The target is a bacterial DUF2889 domain-containing protein: MVTFQRTQVVGAEFLDEHTIRFNGIQEDHIYGMEISMKVRIDDGTILQIQGHMKRYTNFVCPQAISVLPKAVGLSLREAEWDKQVMREIGRKGCEHLAEIIIECGRCLDSAILSRDLARALKENPDLRQEEFLNSRKR

The starting binder is a nanobody (VHH): QVQLQESGGGLVQAGGSLRLSCAASGTDLIIVYYGWYRQAPGKERELVAGINSIGRTNYADSVKSRFTISRDNAKNTVYLQMNSLKPEDTAVYYCAADLENSDRGLYWGQGTQVTVSS

The two are predicted to dock like this:
């Protein structure tokens, strides 16, 4: 019998050629939290971030939302960016929110690759996925 | 709606300086981010410098220490001071802005030409 379950969901939406929005959710039997962040694709910089705590306990730092602006300006492409997010957002605020940010950031390259594959298939419907991936690797 | 208008471009000799300005106008104008991009002929548009609402900046490696981005929130204006210009800095320079709570991507100006002669 499952006595505990946690789910993380990341969605990505390209707003234009230079901007992607991530929407991340973490839900379990105790906590329900979400993050929306707008990222500049060019260098991975977080431009804007908002968070919402749907369900939480008094053990979760209630000031975590007020710490989220510290993530603005961080680059998801810099070395150890995930440790910096955990330090600035997680340890100073809420580890659950930091975990959502980190999962969104880990999806950046995959989201871009997925968009590029979809465009390539639209231009050449006979394109095979493995051929596309090999051309990107060189 | 927001409109961005760049100014200050022109022709300059290598080693010289230029200062670009970009004035933002429109309704509900709360700009949380400005960026300067450039596009040389036959190349993709690239990020040069950015600045957020609290003054945190970032720069492309190719322009670090030579270019300085700044903003004047009272005038809704962003500036790019370009020093020690090189011929490879020749490009059309575009201002970009991100509005608070916008579901859209970046807003763009029309561009201003910068030409650096050797």
């Amino acid at each position: 019998m499952v006595t505990f379950q946690r789910t993380q969901v990341v969605g990505a939406e390209f707003l234009d050629e230079h901007t992607i929005r991530f929407n991340g959710i973490q839900e379990d039997h105790i906590y329900g939290m979400e993050i929306s962040m707008k990222v500049r694709i060019d260098d991975g910089t977080i431009l804007q971030i908002q968070g919402h705590m749907k369900r939480y306990t008094n053990f979760v730092c209630p000031q975590a939302i007020s710490v989220l602006p510290k993530a603005v300006g961080l680059s998801l492409r810099e070395a150890e960016w995930d440790k910096q997010v955990m330090r600035e957002i997680g340890r100073k605020g809420c580890e659950h929110l930091a975990e959502i940010i980190i999962e969104c950031g880990r999806c950046l390259d995959s989201a871009i690759l997925s968009r590029d594959l979809a465009r390539a298939l639209k231009e050449n419907p006979d394109l095979r996925q493995e051929e596309f991936l090999n051309s990107r690797k060189r | 709606q927001v409109q961005l208008q760049e100014s200050g471009g022109g022709l300059v000799q290598a080693g010289g300086s230029l200062r670009l300005s970009c004035a933002a106008s429109g309704t509900d104008l709360i700009i949380v981010y400005y960026g300067w991009y450039r596009q040389a002929p036959g190349k993709e548009r690239e990020l040069v410098a950015g600045i957020n609402s609290i003054g945190r900046t970032n720069y492309a490696d190719s322009v670090k220490s030579r270019f300085t981005i700044s903003r004047d929130n009272a005038k809704n204006t962003v500036y790019l001071q370009m020093n020690s210009l090189k011929p490879e800095d020749t490009a059309v320079y575009y201002c970009a802005a991100d509005l608070e709570n916008s579901d859209r991507g970046l807003y763009w100006g029309q561009g201003t030409q910068v030409t650096v002669s050797s």

The site spans the target's strands around R21, K38, R40, L47 and Q48, along with nearby loop and helix residues such as D43 and V72. Nothing here is measured: every structure and outcome comes from a structure prediction model. Nanobody residues are numbered sequentially along the chain. Each candidate is made from the template, the best design so far, and compared with it.

Q: What does L99N + D103T + L106Y do to the binder's CDR3? L99 and L106 make backbone hydrogen bonds to the target's Q48 and D16, and D103 forms a salt bridge with its R21.

A: The candidate ranks far lower, and the model cannot place it reliably. Losing the charge on D103 may matter, but the three changes cannot be separated.

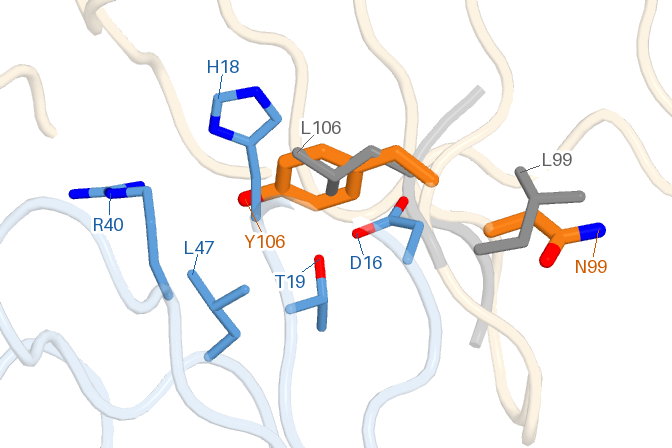
L106Y and L99N with target D16, H18, T19, R40 and L47, showing old side chains in gray, new ones in orange and target residues in blue. Dashes in these pictures mark polar contacts in a single prediction; a bond that most other predictions lack is treated as absent in the text.

Q: In CDR1, V32 rests against the target's Q48. What happens with V32N?

A: The ranking is about the same, so the template stays. N32 only grazes target L47 and Q48. Binder D98 gains contact with L47 while binder N52 loses it with V72, so the shifts may cancel out.

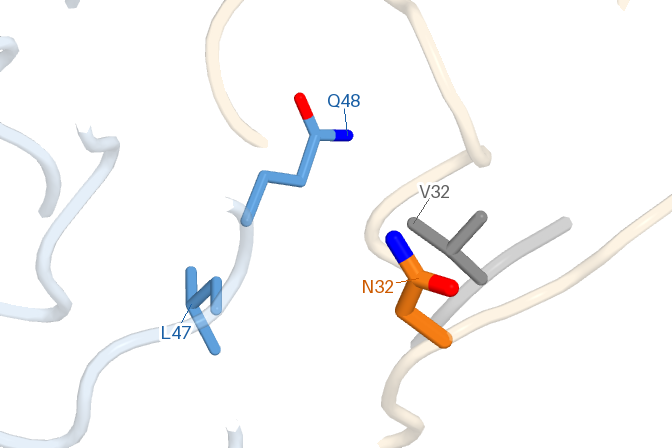
V32N with target L47 and Q48.

Q: G105 in CDR3 just brushes the target's L15, D16 and T19. How does G105W fare?

A: It is far less likely to bind, by the model, which finds no dependable pose. Glycine's light contact need not mean there is room for a large ring.

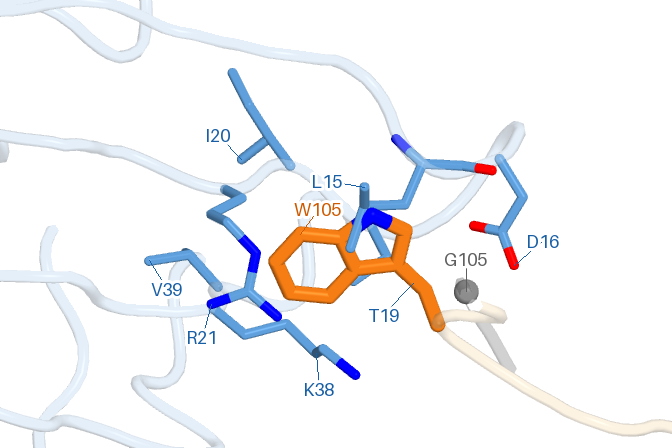
G105W laid onto the template's pose, with target L15, D16, T19, R21 and K38.

Q: The binder's L106 hydrogen-bonds to target D16 through its backbone. What about L106F?

A: This change is predicted to boost binding greatly, and the candidate becomes the template. F106 keeps the backbone bond and adds packing against target H18, T19, R40 and L47. The broad ring probably covers surface that leucine leaves open in this pose.

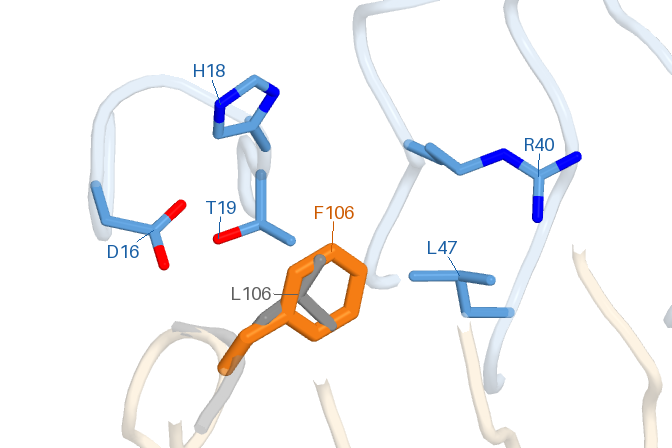
L106F with target D16, H18, T19, R40 and L47.

Q: What comes of Y33T + N58Y + D98A? Y33 (CDR1) lies against target R40 and L47, and both it and N58 (CDR2) hydrogen-bond to R40. D98 (CDR3) pairs with target K38 and hydrogen-bonds to Q48.

A: The combination is computed to be highly unfavorable, with no trustworthy pose. It removes both an aromatic contact and a salt bridge, though no single change can be blamed.

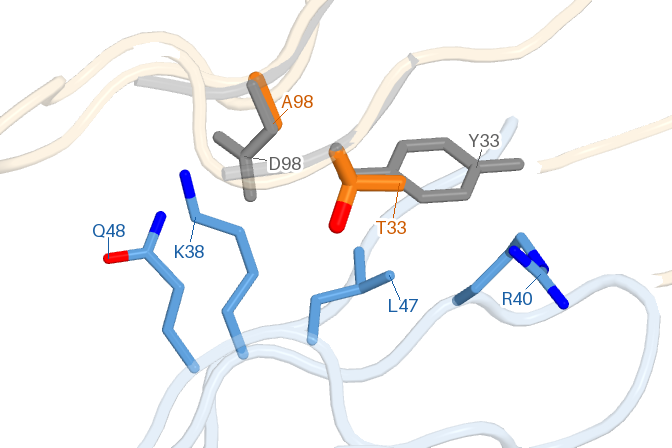
Y33T and D98A laid onto the template's pose, with target K38, R40, L47 and Q48.

Q: How does N58E, which puts an acid in place of the asparagine bonded to target R40, compare?

A: It ranks lower. E58 forms a salt bridge with R40 and a hydrogen bond to target T45, but it also sits near the target's acidic D43. That repulsion may outweigh the gains.

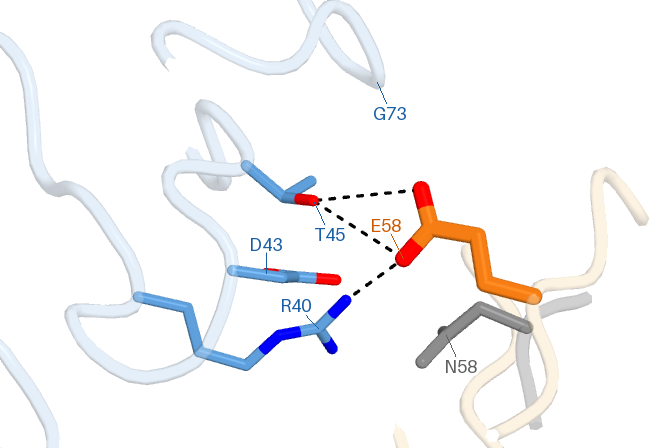
N58E with target R40, D43, T45 and G73.

Q: What does G105D do at the glycine beside target L15, D16 and T19?

A: Binding is predicted to diminish sharply, and no pose is convincing. Repulsion from D16 is possible, but the neutral tryptophan also fares badly, which suggests trouble with adding a side chain here.

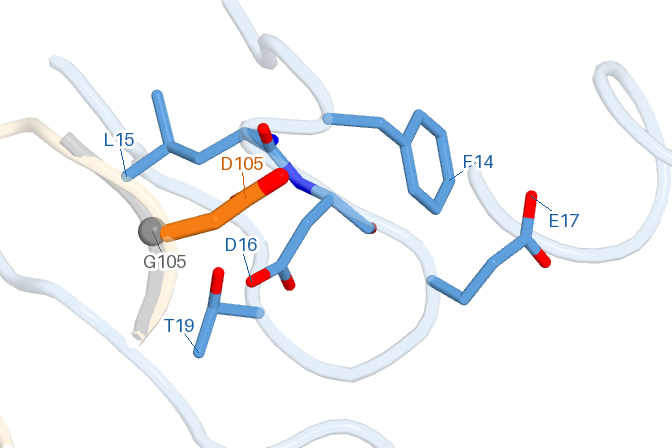
G105D laid onto the template's pose, with target L15, D16, E17 and T19.

Q: And G105R, which brings a positive charge to the same spot near target D16?

A: This candidate ranks far lower too, without a reliable pose. With both charges disfavored, the likelier cause is limited space or a loop shape that needs glycine.

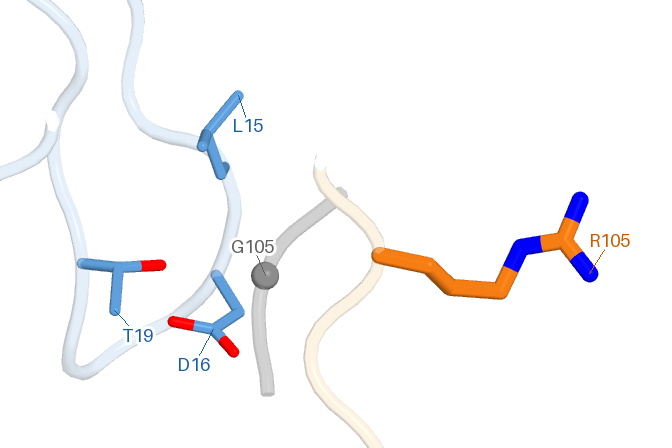
G105R laid onto the template's pose, with target L15, D16 and T19.

Q: What is the effect of V32G + R104D + G105A? V32 touches target Q48, the backbone of CDR3's R104 bonds to target K38, and G105 skims L15, D16 and T19.

A: By the model, the candidate is much less likely to bind, and its placement is uncertain. This fits a need for glycine at 105, but the other changes prevent a verdict on alanine itself.

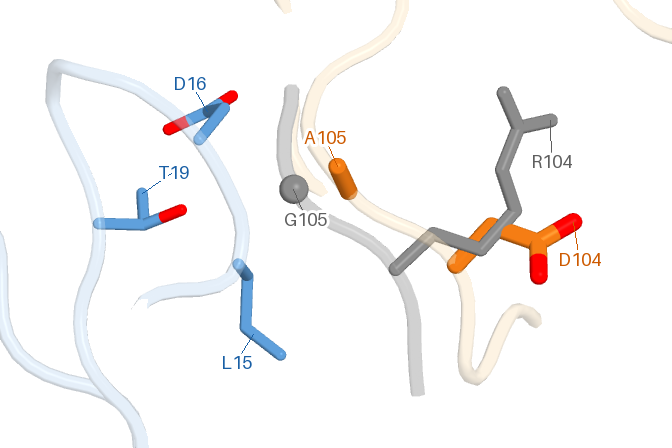
R104D and G105A laid onto the template's pose, with target L15, D16 and T19.

Q: The template's N58 still hydrogen-bonds to target R40. What does N58R bring?

A: The change is computed to be favorable and joins L106F in the template. R58 hydrogen-bonds to target T45 and the backbone of G73, and forms a salt bridge with E78. These links appear to outweigh its closeness to the positive R40. Glutamate also reaches T45, so the difference probably lies in arginine's charge and extra reach.

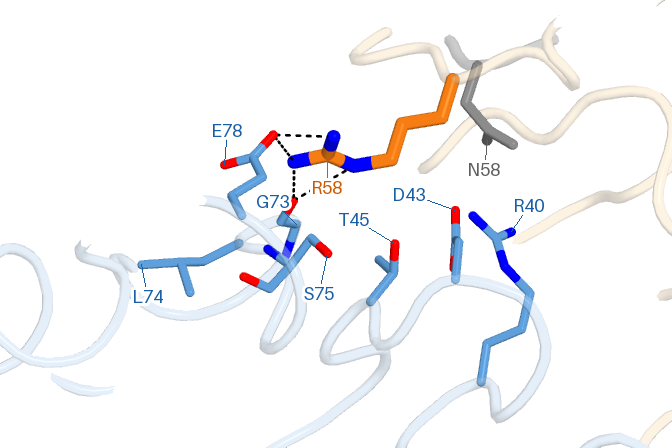
N58R with target R40, D43, T45, G73 and E78.

Q: Y33 hydrogen-bonds to target R40 and leans on R40 and L47. What follows when Y33F removes its hydroxyl?

A: Predicted binding is essentially unchanged, and the template keeps tyrosine. F33 loses the hydrogen bond but retains both packing contacts, suggesting that the ring does most of the work.

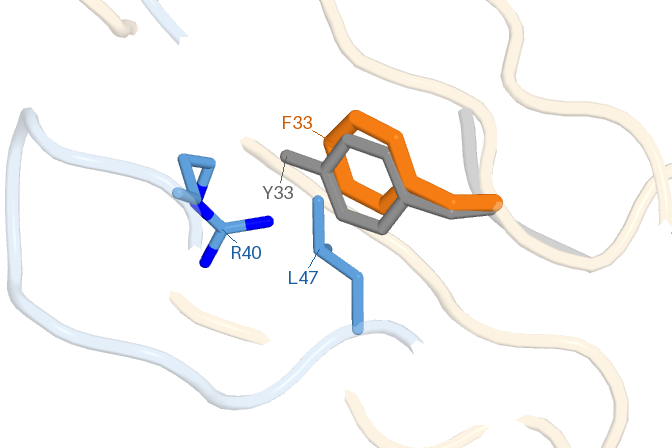
Y33F with target R40 and L47.

Q: With R58 in the template, G105 still lightly touches target L15, D16 and T19. How does G105R do in this setting?

A: It is computed to be strongly unfavorable, again with no settled pose. The added CDR2 contacts apparently cannot offset a disturbed CDR3.

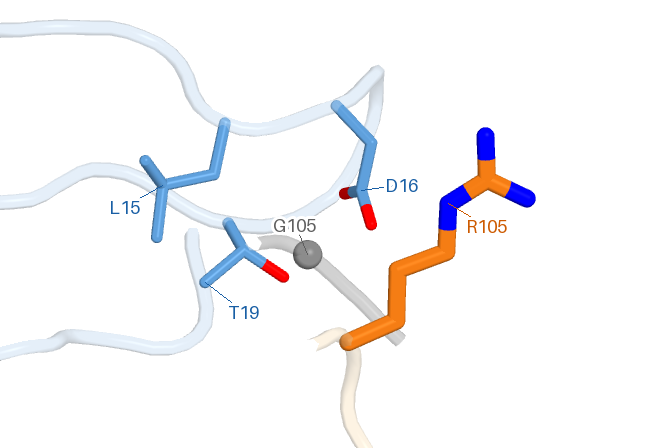
G105R with target L15, D16 and T19.

Q: R56 in CDR2 lies against the target's G73. What happens with R56V?

A: The candidate is less likely to bind, by the model. V56 makes no lasting contact with the target, probably because it is too short.

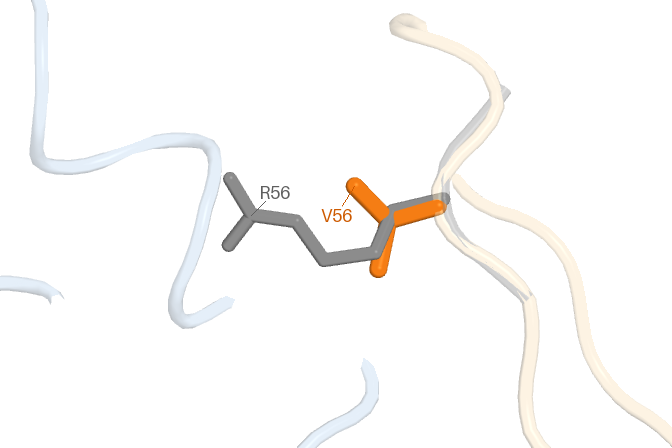
R56V with the old binder laid onto the new pose, and no target residue near enough to draw.

Q: What about S102R + G105P + F106L, all in CDR3? The backbone of S102 bonds to target R21 and K38, and G105 grazes L15, D16 and T19. F106 bonds to D16 and covers H18, T19, R40 and L47.

A: The set ranks far lower and yields no credible pose. Rigid proline in place of glycine is a plausible cause, though it is not tested alone.

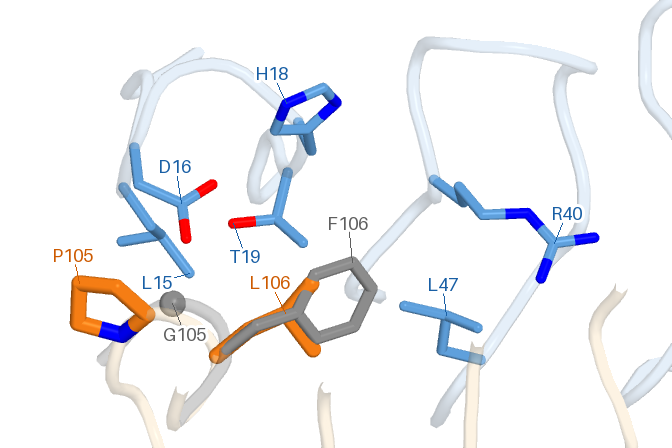
F106L and G105P laid onto the template's pose, with target L15, D16, H18, T19, R40 and L47.

Q: How does V32N + Y33F + F106L turn out? V32 touches target Q48, Y33 engages R40 and L47, and F106 bonds to D16 while covering H18, T19, R40 and L47.

A: Together they are predicted to boost binding, and this becomes the template. N32 touches the target only lightly, but F33 now packs against target T45, L47, V72 and G73, and L106 against R40 and L47. Binder Y37 trades target H18 and D42 for a hydrogen bond to D43, and binder N52 gains bonds to the backbone of P69 and V72.

The nanobody seems to shift toward the V72 loop, which may make a ring at 106 unnecessary. V32N and Y33F each made little difference alone in earlier templates, so the credit belongs to the combination.

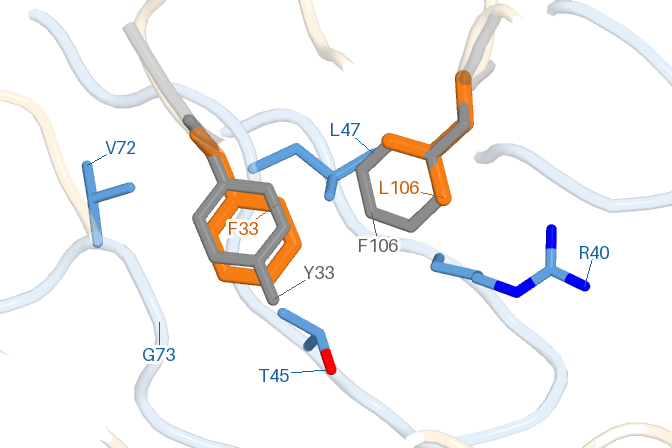
F106L and Y33F with the old binder laid onto the new pose, and target R40, T45, L47, V72 and G73.

Q: The binder's R56 now only brushes target K70 and E88. What does R56E do?

A: The candidate ranks much lower. E56 grazes target V72 and G73, while three other contacts vanish: binder F33 with G73, Y37 with D43, and L106 with R40. Since valine also does worse, the long, positive arginine may help position the binder, though its own slight contacts do not explain so large a drop.

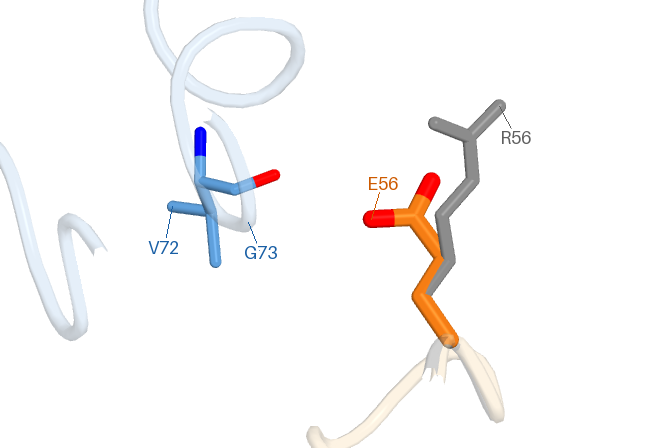
R56E with the old binder laid onto the new pose, and target V72 and G73.

Q: What results from D28N + I54V + L99I? D28 (CDR1) has no stable target contact, I54 (CDR2) rests on target P69 and K70, and the backbone of L99 bonds to target Q48.

A: The candidate ranks about level with the template, which stays. N28 still makes no steady contact, V54 and I99 preserve the old ones, and binder D98 gains a hydrogen bond to Q48. These conservative changes seem to leave the interface largely intact.

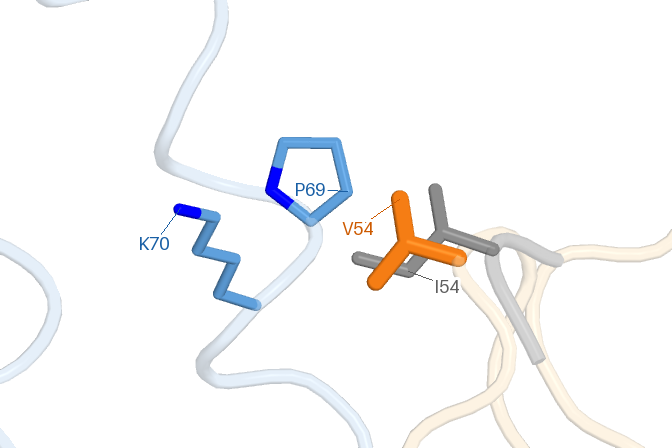
I54V with target P69 and K70.

The best design overall carries V32N + Y33F + N58R, with position 106 back to leucine. It ranks far higher than the start, and its interface is predicted with confidence.

Its sequence is: QVQLQESGGGLVQAGGSLRLSCAASGTDLIINFYGWYRQAPGKERELVAGINSIGRTRYADSVKSRFTISRDNAKNTVYLQMNSLKPEDTAVYYCAADLENSDRGLYWGQGTQVTVSS

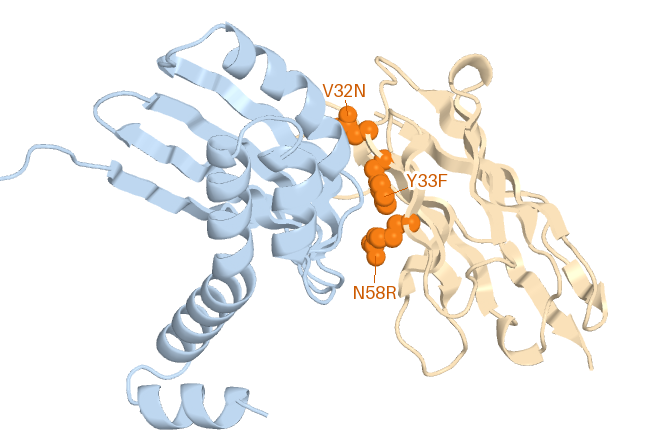
The final complex, with the target in pale blue, the binder in pale orange and side chains that differ from the start as orange spheres.

The predictions favor an aromatic ring at binder position 33 against target L47 and V72, and arginine at 58 reaching T45, G73 and E78. Position 106 suits a hydrophobic side chain over target R40 and L47: phenylalanine in the earlier pose, leucine alongside N32 and F33.

The modelled interface also uses the binder's acidic D98 and D103 against target K38 and R21, and CDR3 backbone bonds to K38 and Q48. Binder Y37 and N52 add hydrogen bonds, and I54 supplies nonpolar packing against target P69 and K70. These roles are read from the structures, without single changes to test them.

The predictions argue against glutamate at 58, valine or glutamate in place of R56, and, most consistently, any replacement tried for G105.